# Edits to a nanobody against a ribonuclease P protein

The target was the ribonuclease P protein component from the Patescibacteria group.

Target sequence: MLKKINRLTKKKEFENVHKKGRPSFDKIMGVKTVGNELKLNRFGIIVSIKISKQAVIRNKVKRRLREAVRLEIDDLKPGNDIIIITLPLIKSCELKDISDSLKKHFYRLYLYKTKR

Starting nanobody, numbered sequentially along the chain: QGQLVESGGGLVQPGGSLRLSCADAGSDYIIIEMGWYRQAPGKERELVARIFFDIFATYADFVKGRFTISRDNAKSTLYLQMNSLKPEDTAMYYCAKTVFLGGNREQTYWGQGTRVTVSA

Predicted complex (target, then binder):
């Protein structure tokens, strides 16, 4: 489970990342990231009712994204605010597709720690 | 919150073209979706085209490649280019904007509409 300290919760936090953040998009999601003044990463997830009217489907998508972030977070550089923006096709994806897309975005946005 | 103001409707012959515009007065809200809807007399309002996060556009099946949705972010304006118009496209056309309000909250705002009439 993604810890509460690693979550964006306020509307203005989401808006800041959206306005200032560097983007990466594919057909199922977008990721935006901007530096913060903290020693940790914070993640916000947007799943609109436009993706599905069924709350169980939206909650499943959100849960899968939080789990995918949790599995990667220790490999990421600290100090970033990150939003994950879902697109309609995500509801038809398997967990592996969602996880692979998220990892690709993190890589493209230079969020992973540098290896020797 | 800005007002949505549609324009570009009118009378056109079958096979003709129109370009609808929707001026958005703007806001700092995250725009989840903008879209075009239509309502013919006696019918329910139906989706024509939508664009998610200014990136991903989708179309209703009846569009069949005849219409194109686009957004000019510099002018804060949404467009619908309508080609190969048919009498069944006759309707009032509405612009809609859905914004993120934080948490699980969102809100949709509607324009007043612009009339499109396709007849010989």
């Amino acid at each position: 489970m993604l810890k509460k300290i690693n979550r964006l919760t306020k509307k203005k936090e989401f808006e800041n990342v959206h306005k200032k953040g560097r983007p990466s998009f594919d057909k199922i999601m977008g990721v935006k990231t901007v530096g913060n003044e903290l020693k940790l990463n914070r993640f916000g997830i947007i799943v609109s009712i436009k993706i599905s009217k069924q709350a169980v489907i939206r909650n499943k998508v959100k849960r899968r994204l939080r789990e995918a972030v949790r599995l990667e977070i220790d490999d990421l550089k600290p100090g970033n605010d990150i939003i994950i923006i879902t697109l309609p096709l995500i509801k038809s994806c398997e967990l592996k597709d969602i996880s692979d897309s998220l990892k690709k975005h993190f890589y493209r946005l230079y969020l992973y720690k540098t290896k020797r | 919150q800005g007002q949505l103001v549609e324009s570009g409707g009118g009378l056109v012959q079958p096979g003709g073209s129109l370009r609808l515009s929707c001026a958005d007065a703007g806001s700092d809200y995250i725009i989840i979706e903008m879209g075009w809807y239509r309502q013919a007399p006696g019918k329910e309002r139906e989706l024509v085209a939508r664009i998610f996060f200014d990136i991903f556009a989708t179309y209703a099946d009846f569009v069949k490649g005849r219409f194109t949705i686009s957004r000019d972010n510099a002018k804060s304006t949404l467009y619908l280019q309508m080609n190969s118009l048919k009498p069944e496209d006759t309707a009032m056309y509405y612009c809609a904007k859905t914004v993120f309000l934080g948490g699980n909250r969102e809100q949709t705002y509607w324009g007043q509409g612009t009339r499109v009439t396709v007849s010989a």

All structures and binding effects described here were computed, and none was measured.

1. The E106D variant was predicted to bind the target far less tightly than the starting design, which remained the running best. In the binder's CDR3, E106 had lain against target S48 and I49, hydrogen-bonding to S48 and to the backbone of I49. The variant could not be placed reliably on the target. Aspartate keeps the charge but is one methylene shorter, which suggested that reach mattered.

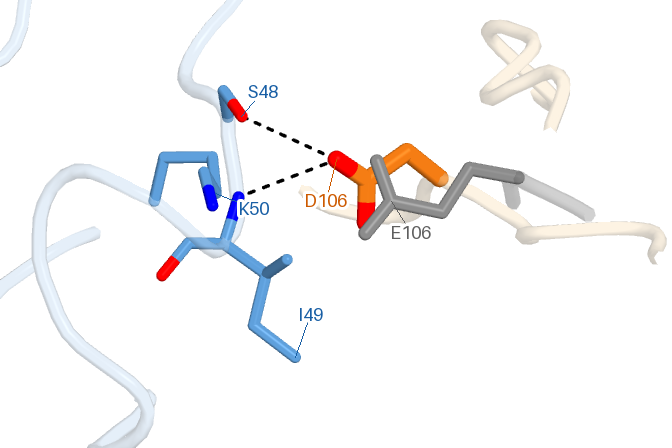
E106D beside target S48, I49 and K50, with the old side chain in gray, the new one in orange and target residues in blue. Here and below, any dashes link polar atoms that lie close in one sampled model; the description keeps to bonds found in a majority of the models.

2. Against the running best, the I55V variant won on predicted affinity, and the edit was carried forward. Binder I55, in CDR2, had rested against F25 on a target strand, and valine did the same. The smaller branched side chain apparently sufficed to cover the ring, although the unchanged contact did not explain the gain.

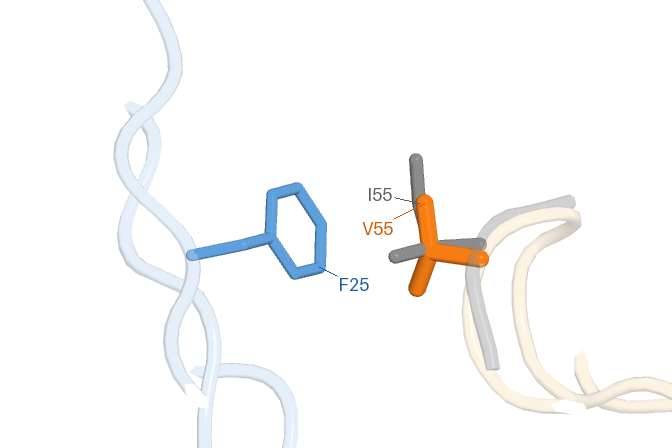
I55V beside target F25.

3. For E106Y, the call was that predicted binding went sharply down. No dependable binding arrangement emerged to replace the glutamate's hydrogen bonds with target S48 and I49. Tyrosine has length but is bulky and neutral. Together with the aspartate result, this implied that the site required both the carboxylate and its exact placement.

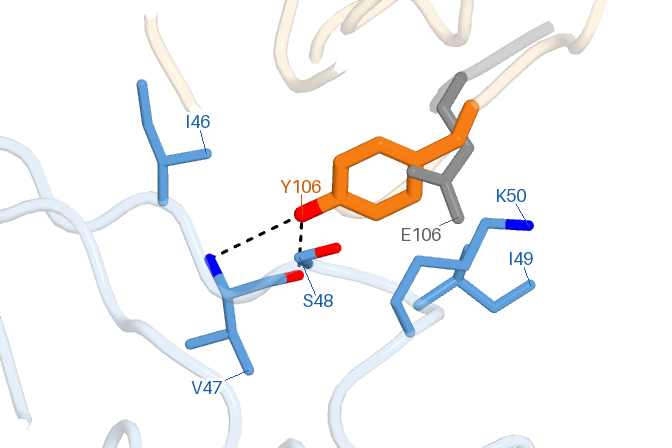
E106Y with the target stretch from I46 to K50.

4. Making F53M in the binder greatly lowered its computed binding. The CDR2 phenylalanine had leaned on I85 in a target strand, whereas the methionine variant had no well-defined position on the target. Both side chains are hydrophobic, so the flat, rigid ring probably supplied a fit that a flexible chain could not.

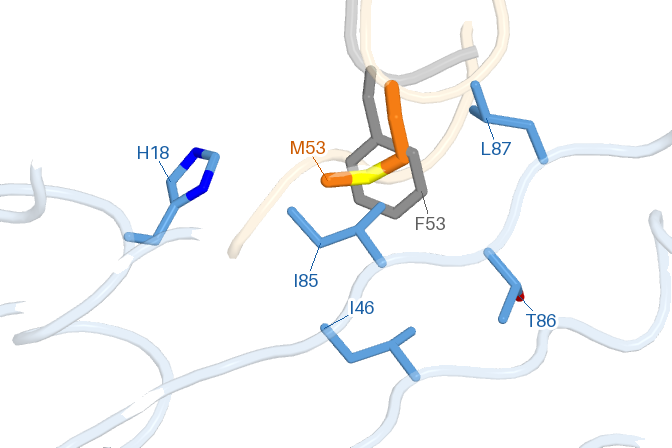
F53M laid onto the earlier design's pose, with target H18, I46, I85, T86 and L87.

5. The F52E edit was expected to leave the binder much less able to bind. In CDR2, F52 had nestled against target K50 and P88; with glutamate, the model could not settle on a complex. An acid might in principle pair with the lysine, but nonpolar contact with the lysine's stem and the proline ring seemed to be worth more.

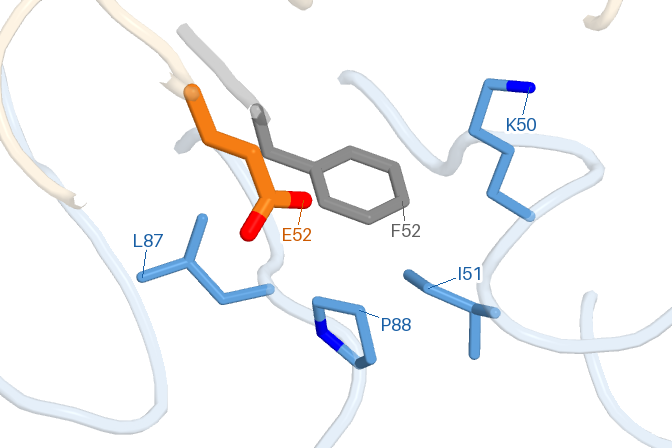
F52E among target K50, I51, L87 and P88.

6. For the I30P variant, modelled binding deteriorated severely. Binder I30, in CDR1, had fitted against F14, E15 and H18 on a target helix, and the variant's placement was too uncertain to assign new contacts. Proline offers less projecting hydrophobic surface and restricts the backbone, and either change could have spoiled that fit.

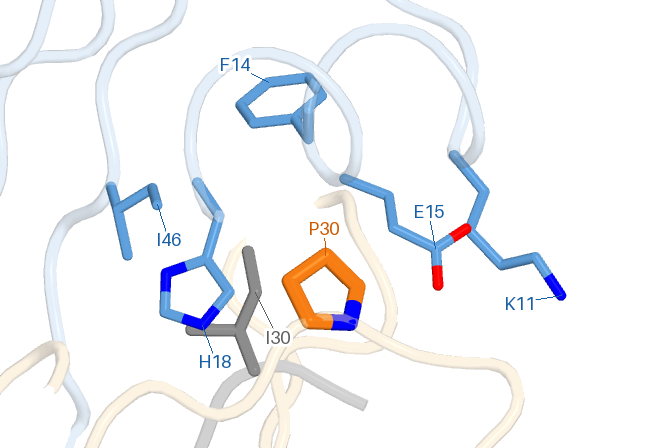
I30P with target K11, F14, E15, H18 and I46.

7. The complex with the F100Y/L101F variant was predicted to be less tight than that with the running best. In CDR3, Y100 kept the phenylalanine's contacts with target F14 and I46, while F101 lost the leucine's glancing touch on target K11. Elsewhere, binder F52 parted from target K50, and binder F56 from target P88. This variant alone could not show which edit was responsible.

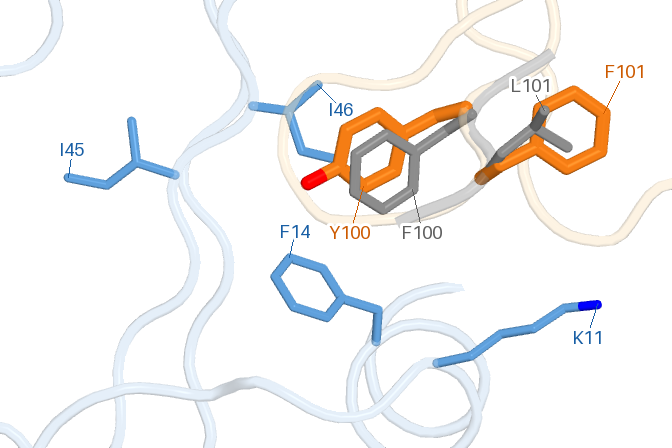
F100Y/L101F with target K11, F14, I45 and I46.

8. Against the running best, the T98D variant lost on computed affinity. The CDR3 threonine had sat against target K50, and aspartate formed a salt bridge with that lysine. However, binder I32 lost contact with target S48, as did binder F56 with target P88. The new ion pair apparently did not repay the cost of accommodating it.

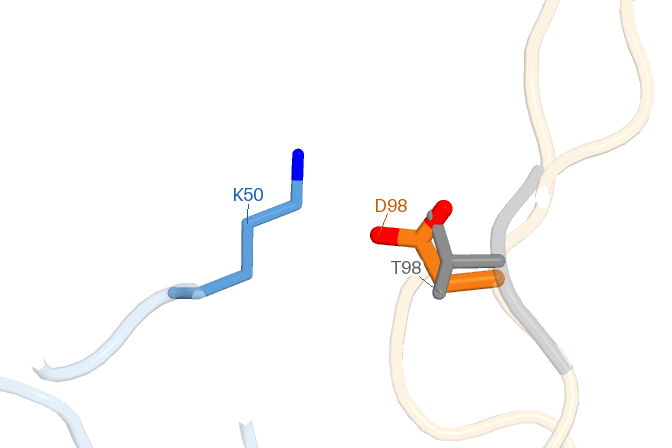
T98D beside target K50.

9. The prediction for Y29S was that binding went up, and the edit joined I55V in the running best. The CDR1 tyrosine had lain along target K11, whereas serine only brushed K11 and E15 on that helix. The aromatic contact thus seemed dispensable. A small residue may have let the loop sit more easily, but the contacts themselves gave no reason for the gain.

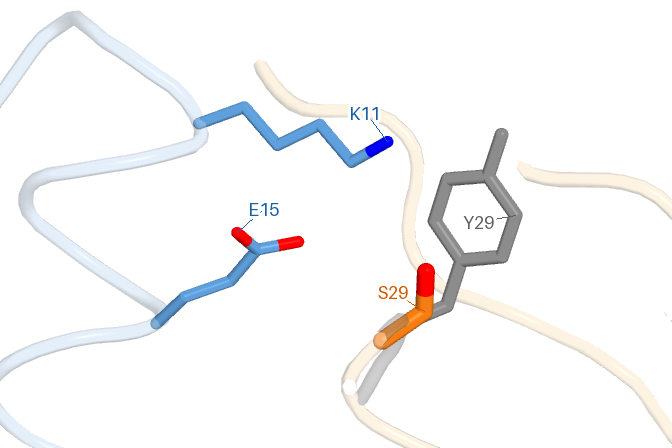
Y29S near target K11 and E15.

10. When F100Y was made alone in the new running best, predicted binding fell steeply. The ring still met target F14 and I46, and binder E33 even regained a salt bridge to target K50 seen in the starting design. Neither observation accounted for the loss. One plausible cause was the cost of bringing a hydroxyl group out of water into a hydrophobic patch.

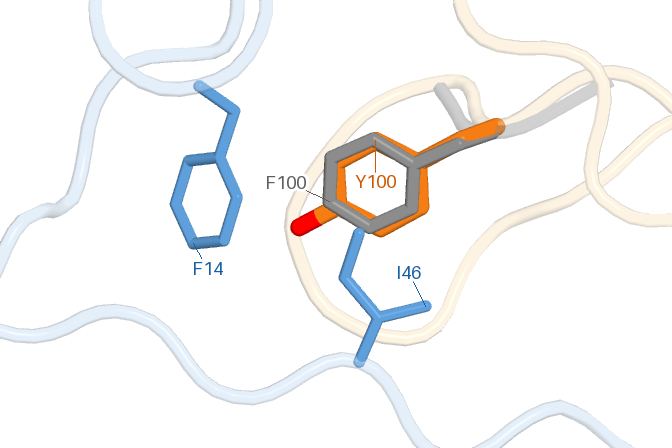
F100Y beside target F14 and I46.

11. The T108S edit was expected to leave the binder about as able to bind as before, and it was not kept. Threonine and serine at this CDR3 position both just grazed target K50. The threonine's methyl group appeared to contribute little at the margin of the interface.

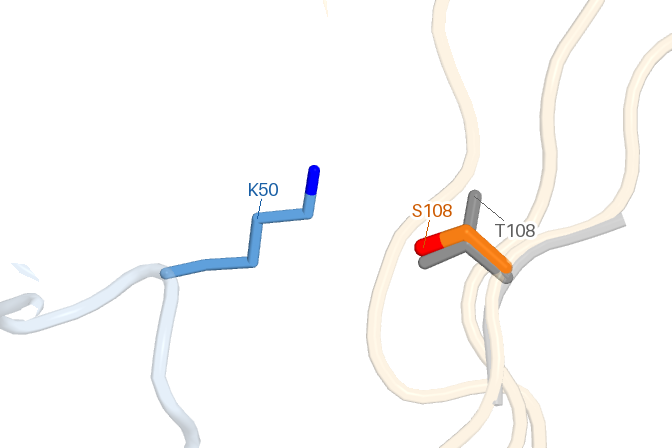
T108S near target K50.

12. For the I30Q/F52W variant, computed binding worsened greatly. Binder I30 had engaged target F14, E15 and H18, and binder F52 had engaged target K50 and P88, but the variant yielded no trustworthy complex. Glutamine brought polarity to one hydrophobic contact and tryptophan brought bulk to the other; their effects could not be separated.

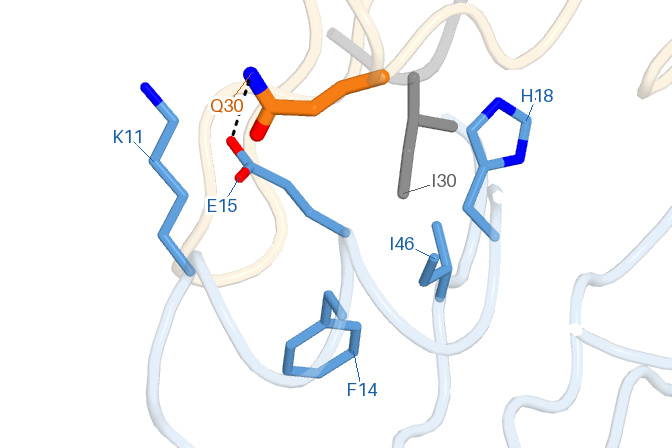
The I30Q edit with target K11, F14, E15, H18 and I46.

13. The T98D variant, now made with S29 present, was again predicted to bind less tightly than the running best. Aspartate once more replaced the threonine's contact with a salt bridge to target K50. Binder E33 also traded close packing for a salt bridge to that lysine, and binder F53 reached target F25. Crowding two carboxylates around one lysine may have offset these additions.

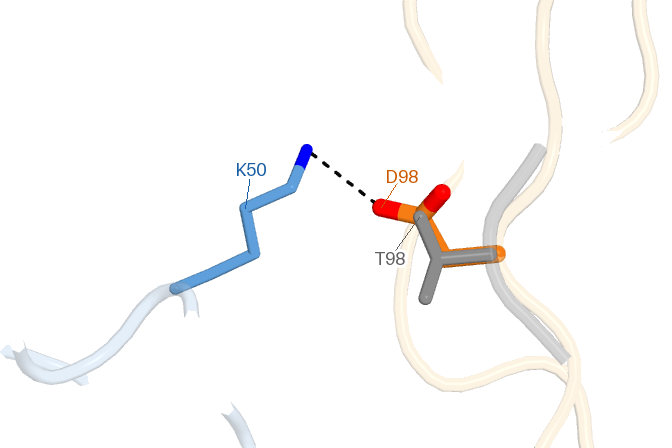
T98D and target K50.

14. With L101D, the binder lost heavily to the running best on predicted affinity. The CDR3 leucine had only skimmed target K11, and aspartate found no lasting partner. The binder shifted on the target: its F53 gained contact with target H18, while its I32, F52 and F56 came away from target S48, K50 and P88, respectively. Since the variant containing F101 had lost those same contacts, leucine may have helped indirectly by supporting the loop's shape.

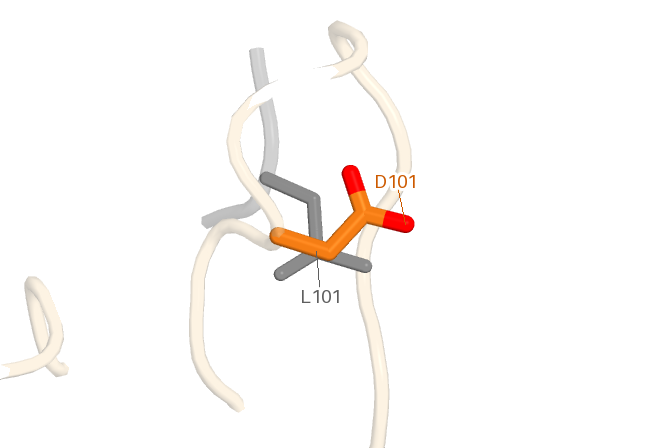
L101D with the old binder laid onto the new pose and no target residue near enough to be drawn.

15. The call for F100Y/T108Q was that modelled binding went down. Binder Y100 retained the contacts with target F14 and I46, and Q108, like threonine, made only marginal contact with target K50. Binder E33 no longer rested against that lysine. The loss was milder than with F100Y alone, so glutamine may have compensated in part, though the contacts did not show how.

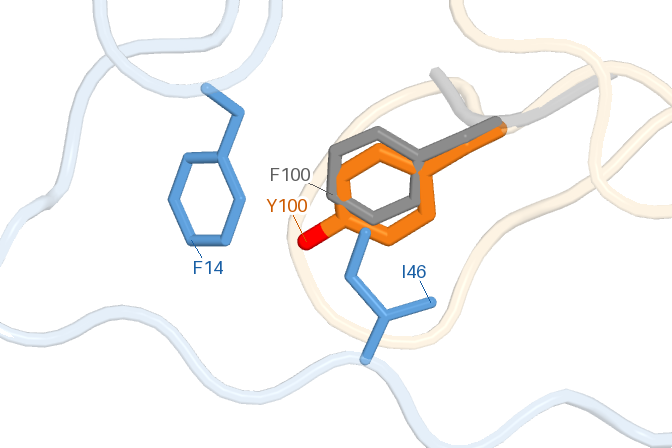
The F100Y edit with target F14 and I46.

16. Introducing F52R sent predicted binding far down. Arginine kept the contact with target P88 but not the one with target K50. Binder F56 also withdrew from target P88 and L89, although binder F53 picked up target F25. Repulsion from the lysine may have contributed, but glutamate had also fared badly here, making loss of the phenyl ring the simpler common explanation.

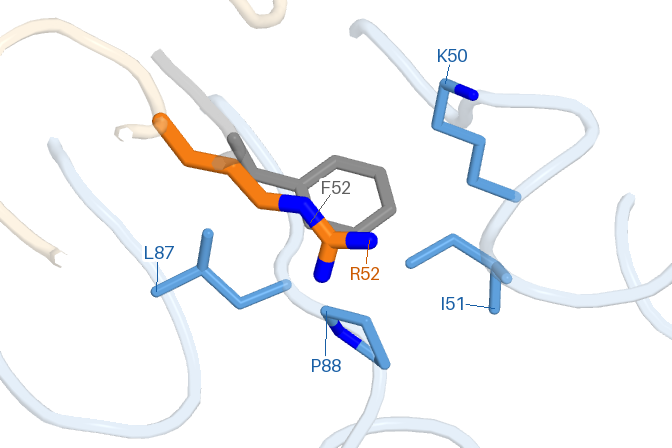
F52R among target K50, I51, L87 and P88.

17. The I30Y edit was predicted to leave the binder far less able to bind. Where isoleucine had fitted against target F14, E15 and H18, tyrosine gave no credible arrangement of the two proteins. Alongside the variants containing proline and glutamine, this suggested that the helix face preferred a compact, branched hydrophobic side chain.

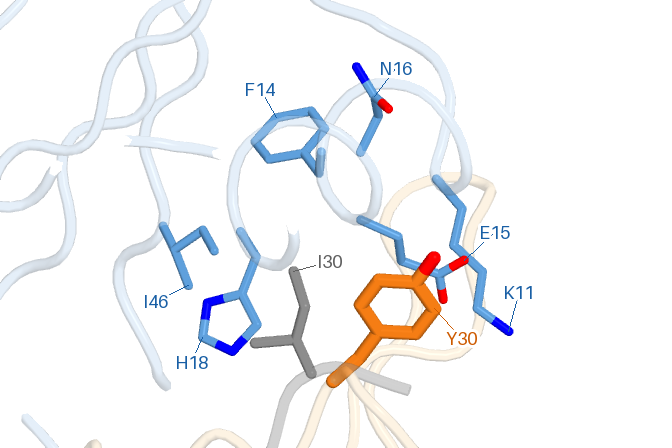
I30Y laid onto the earlier design's pose, with target K11, F14, E15, N16, H18 and I46.

18. For the T98Q variant, expected binding deteriorated markedly. Glutamine preserved the contact with target K50 and added a hydrogen bond to target S48, and binder F52 gained contact with target L87. However, binder R50 came close to the like-charged target K50. That repulsion was a possible cost rather than a full explanation; with aspartate also disfavored, the position seemed to suit a small, neutral residue.

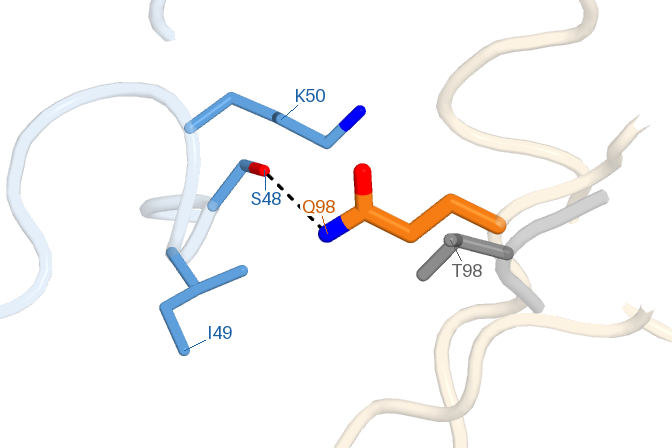
T98Q beside target S48, I49 and K50.

19. The E33D/F56Y variant was predicted to form a tighter complex than the running best, and both edits were kept. In CDR1, D33 made a salt bridge with target K50, where E33 had merely lain against it. In CDR2, Y56 retained the phenylalanine's contacts with target L87, P88 and L89. Binder F53 gained target F25, while binder T98 gave up its packing against target K50. Binder R50 pressed against that lysine despite their like charges, so this proximity was evidently tolerable. A better-placed carboxylate may have helped, but neither edit was tried alone.

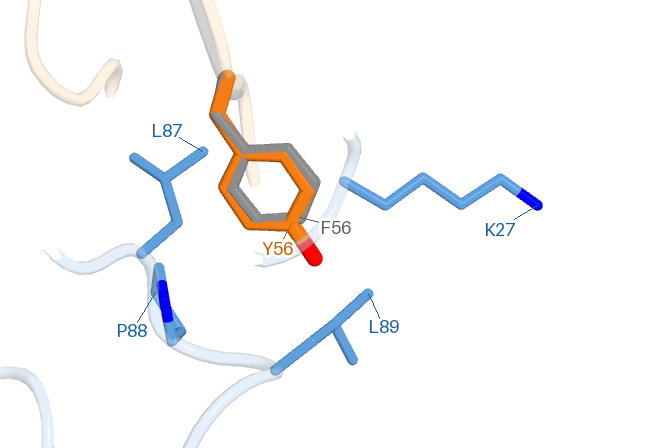
The F56Y edit with target K27, L87, P88 and L89.

The best design overall was this last variant, carrying Y29S/E33D/I55V/F56Y. It was predicted to bind far better than the starting nanobody, and its interface was modelled with moderate confidence.

Final sequence: QGQLVESGGGLVQPGGSLRLSCADAGSDSIIIDMGWYRQAPGKERELVARIFFDVYATYADFVKGRFTISRDNAKSTLYLQMNSLKPEDTAMYYCAKTVFLGGNREQTYWGQGTRVTVSA

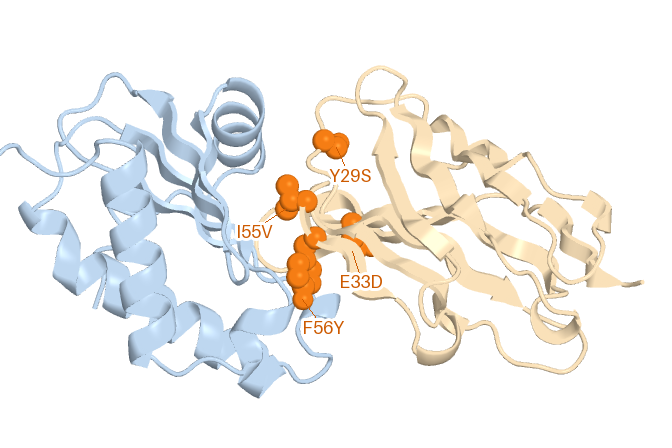
The whole final complex, with the target in pale blue, the binder in pale orange and the side chains that differ from the start as orange spheres.

The predictions favored a binder with closely fitted hydrophobic side chains. Binder I30 and F100 covered target F14 and I46, with binder I32 alongside at target I46 and S48. In CDR2, the preferred residues were phenylalanine at 52 against target K50 and P88, phenylalanine at 53 against target F25 and I85, and valine at 55 against target F25. An aromatic ring at binder position 56 lay along target L87 to L89. At the edge, serine was preferred to tyrosine at binder position 29, and serine or threonine served about equally at 108.

Among polar contacts, the predictions favored a full-length glutamate at binder position 106, reaching target S48 and the backbone of I49. In the final model, target K50 took a salt bridge from binder D33, which was tested only together with Y56, and a hydrogen bond from the small, neutral binder T98. Binder N104 hydrogen-bonded to target K62, but like I32 it was never varied.

The predictions disfavored, in the binder, either charge at 52, methionine at 53, proline or tyrosine at 30, a hydroxyl on the ring at 100, aspartate at 101, and either replacement tried at 98 or 106. An added salt bridge or hydrogen bond did not by itself signal better predicted binding, which seemed to depend more on preserving the fit of the surrounding side chains.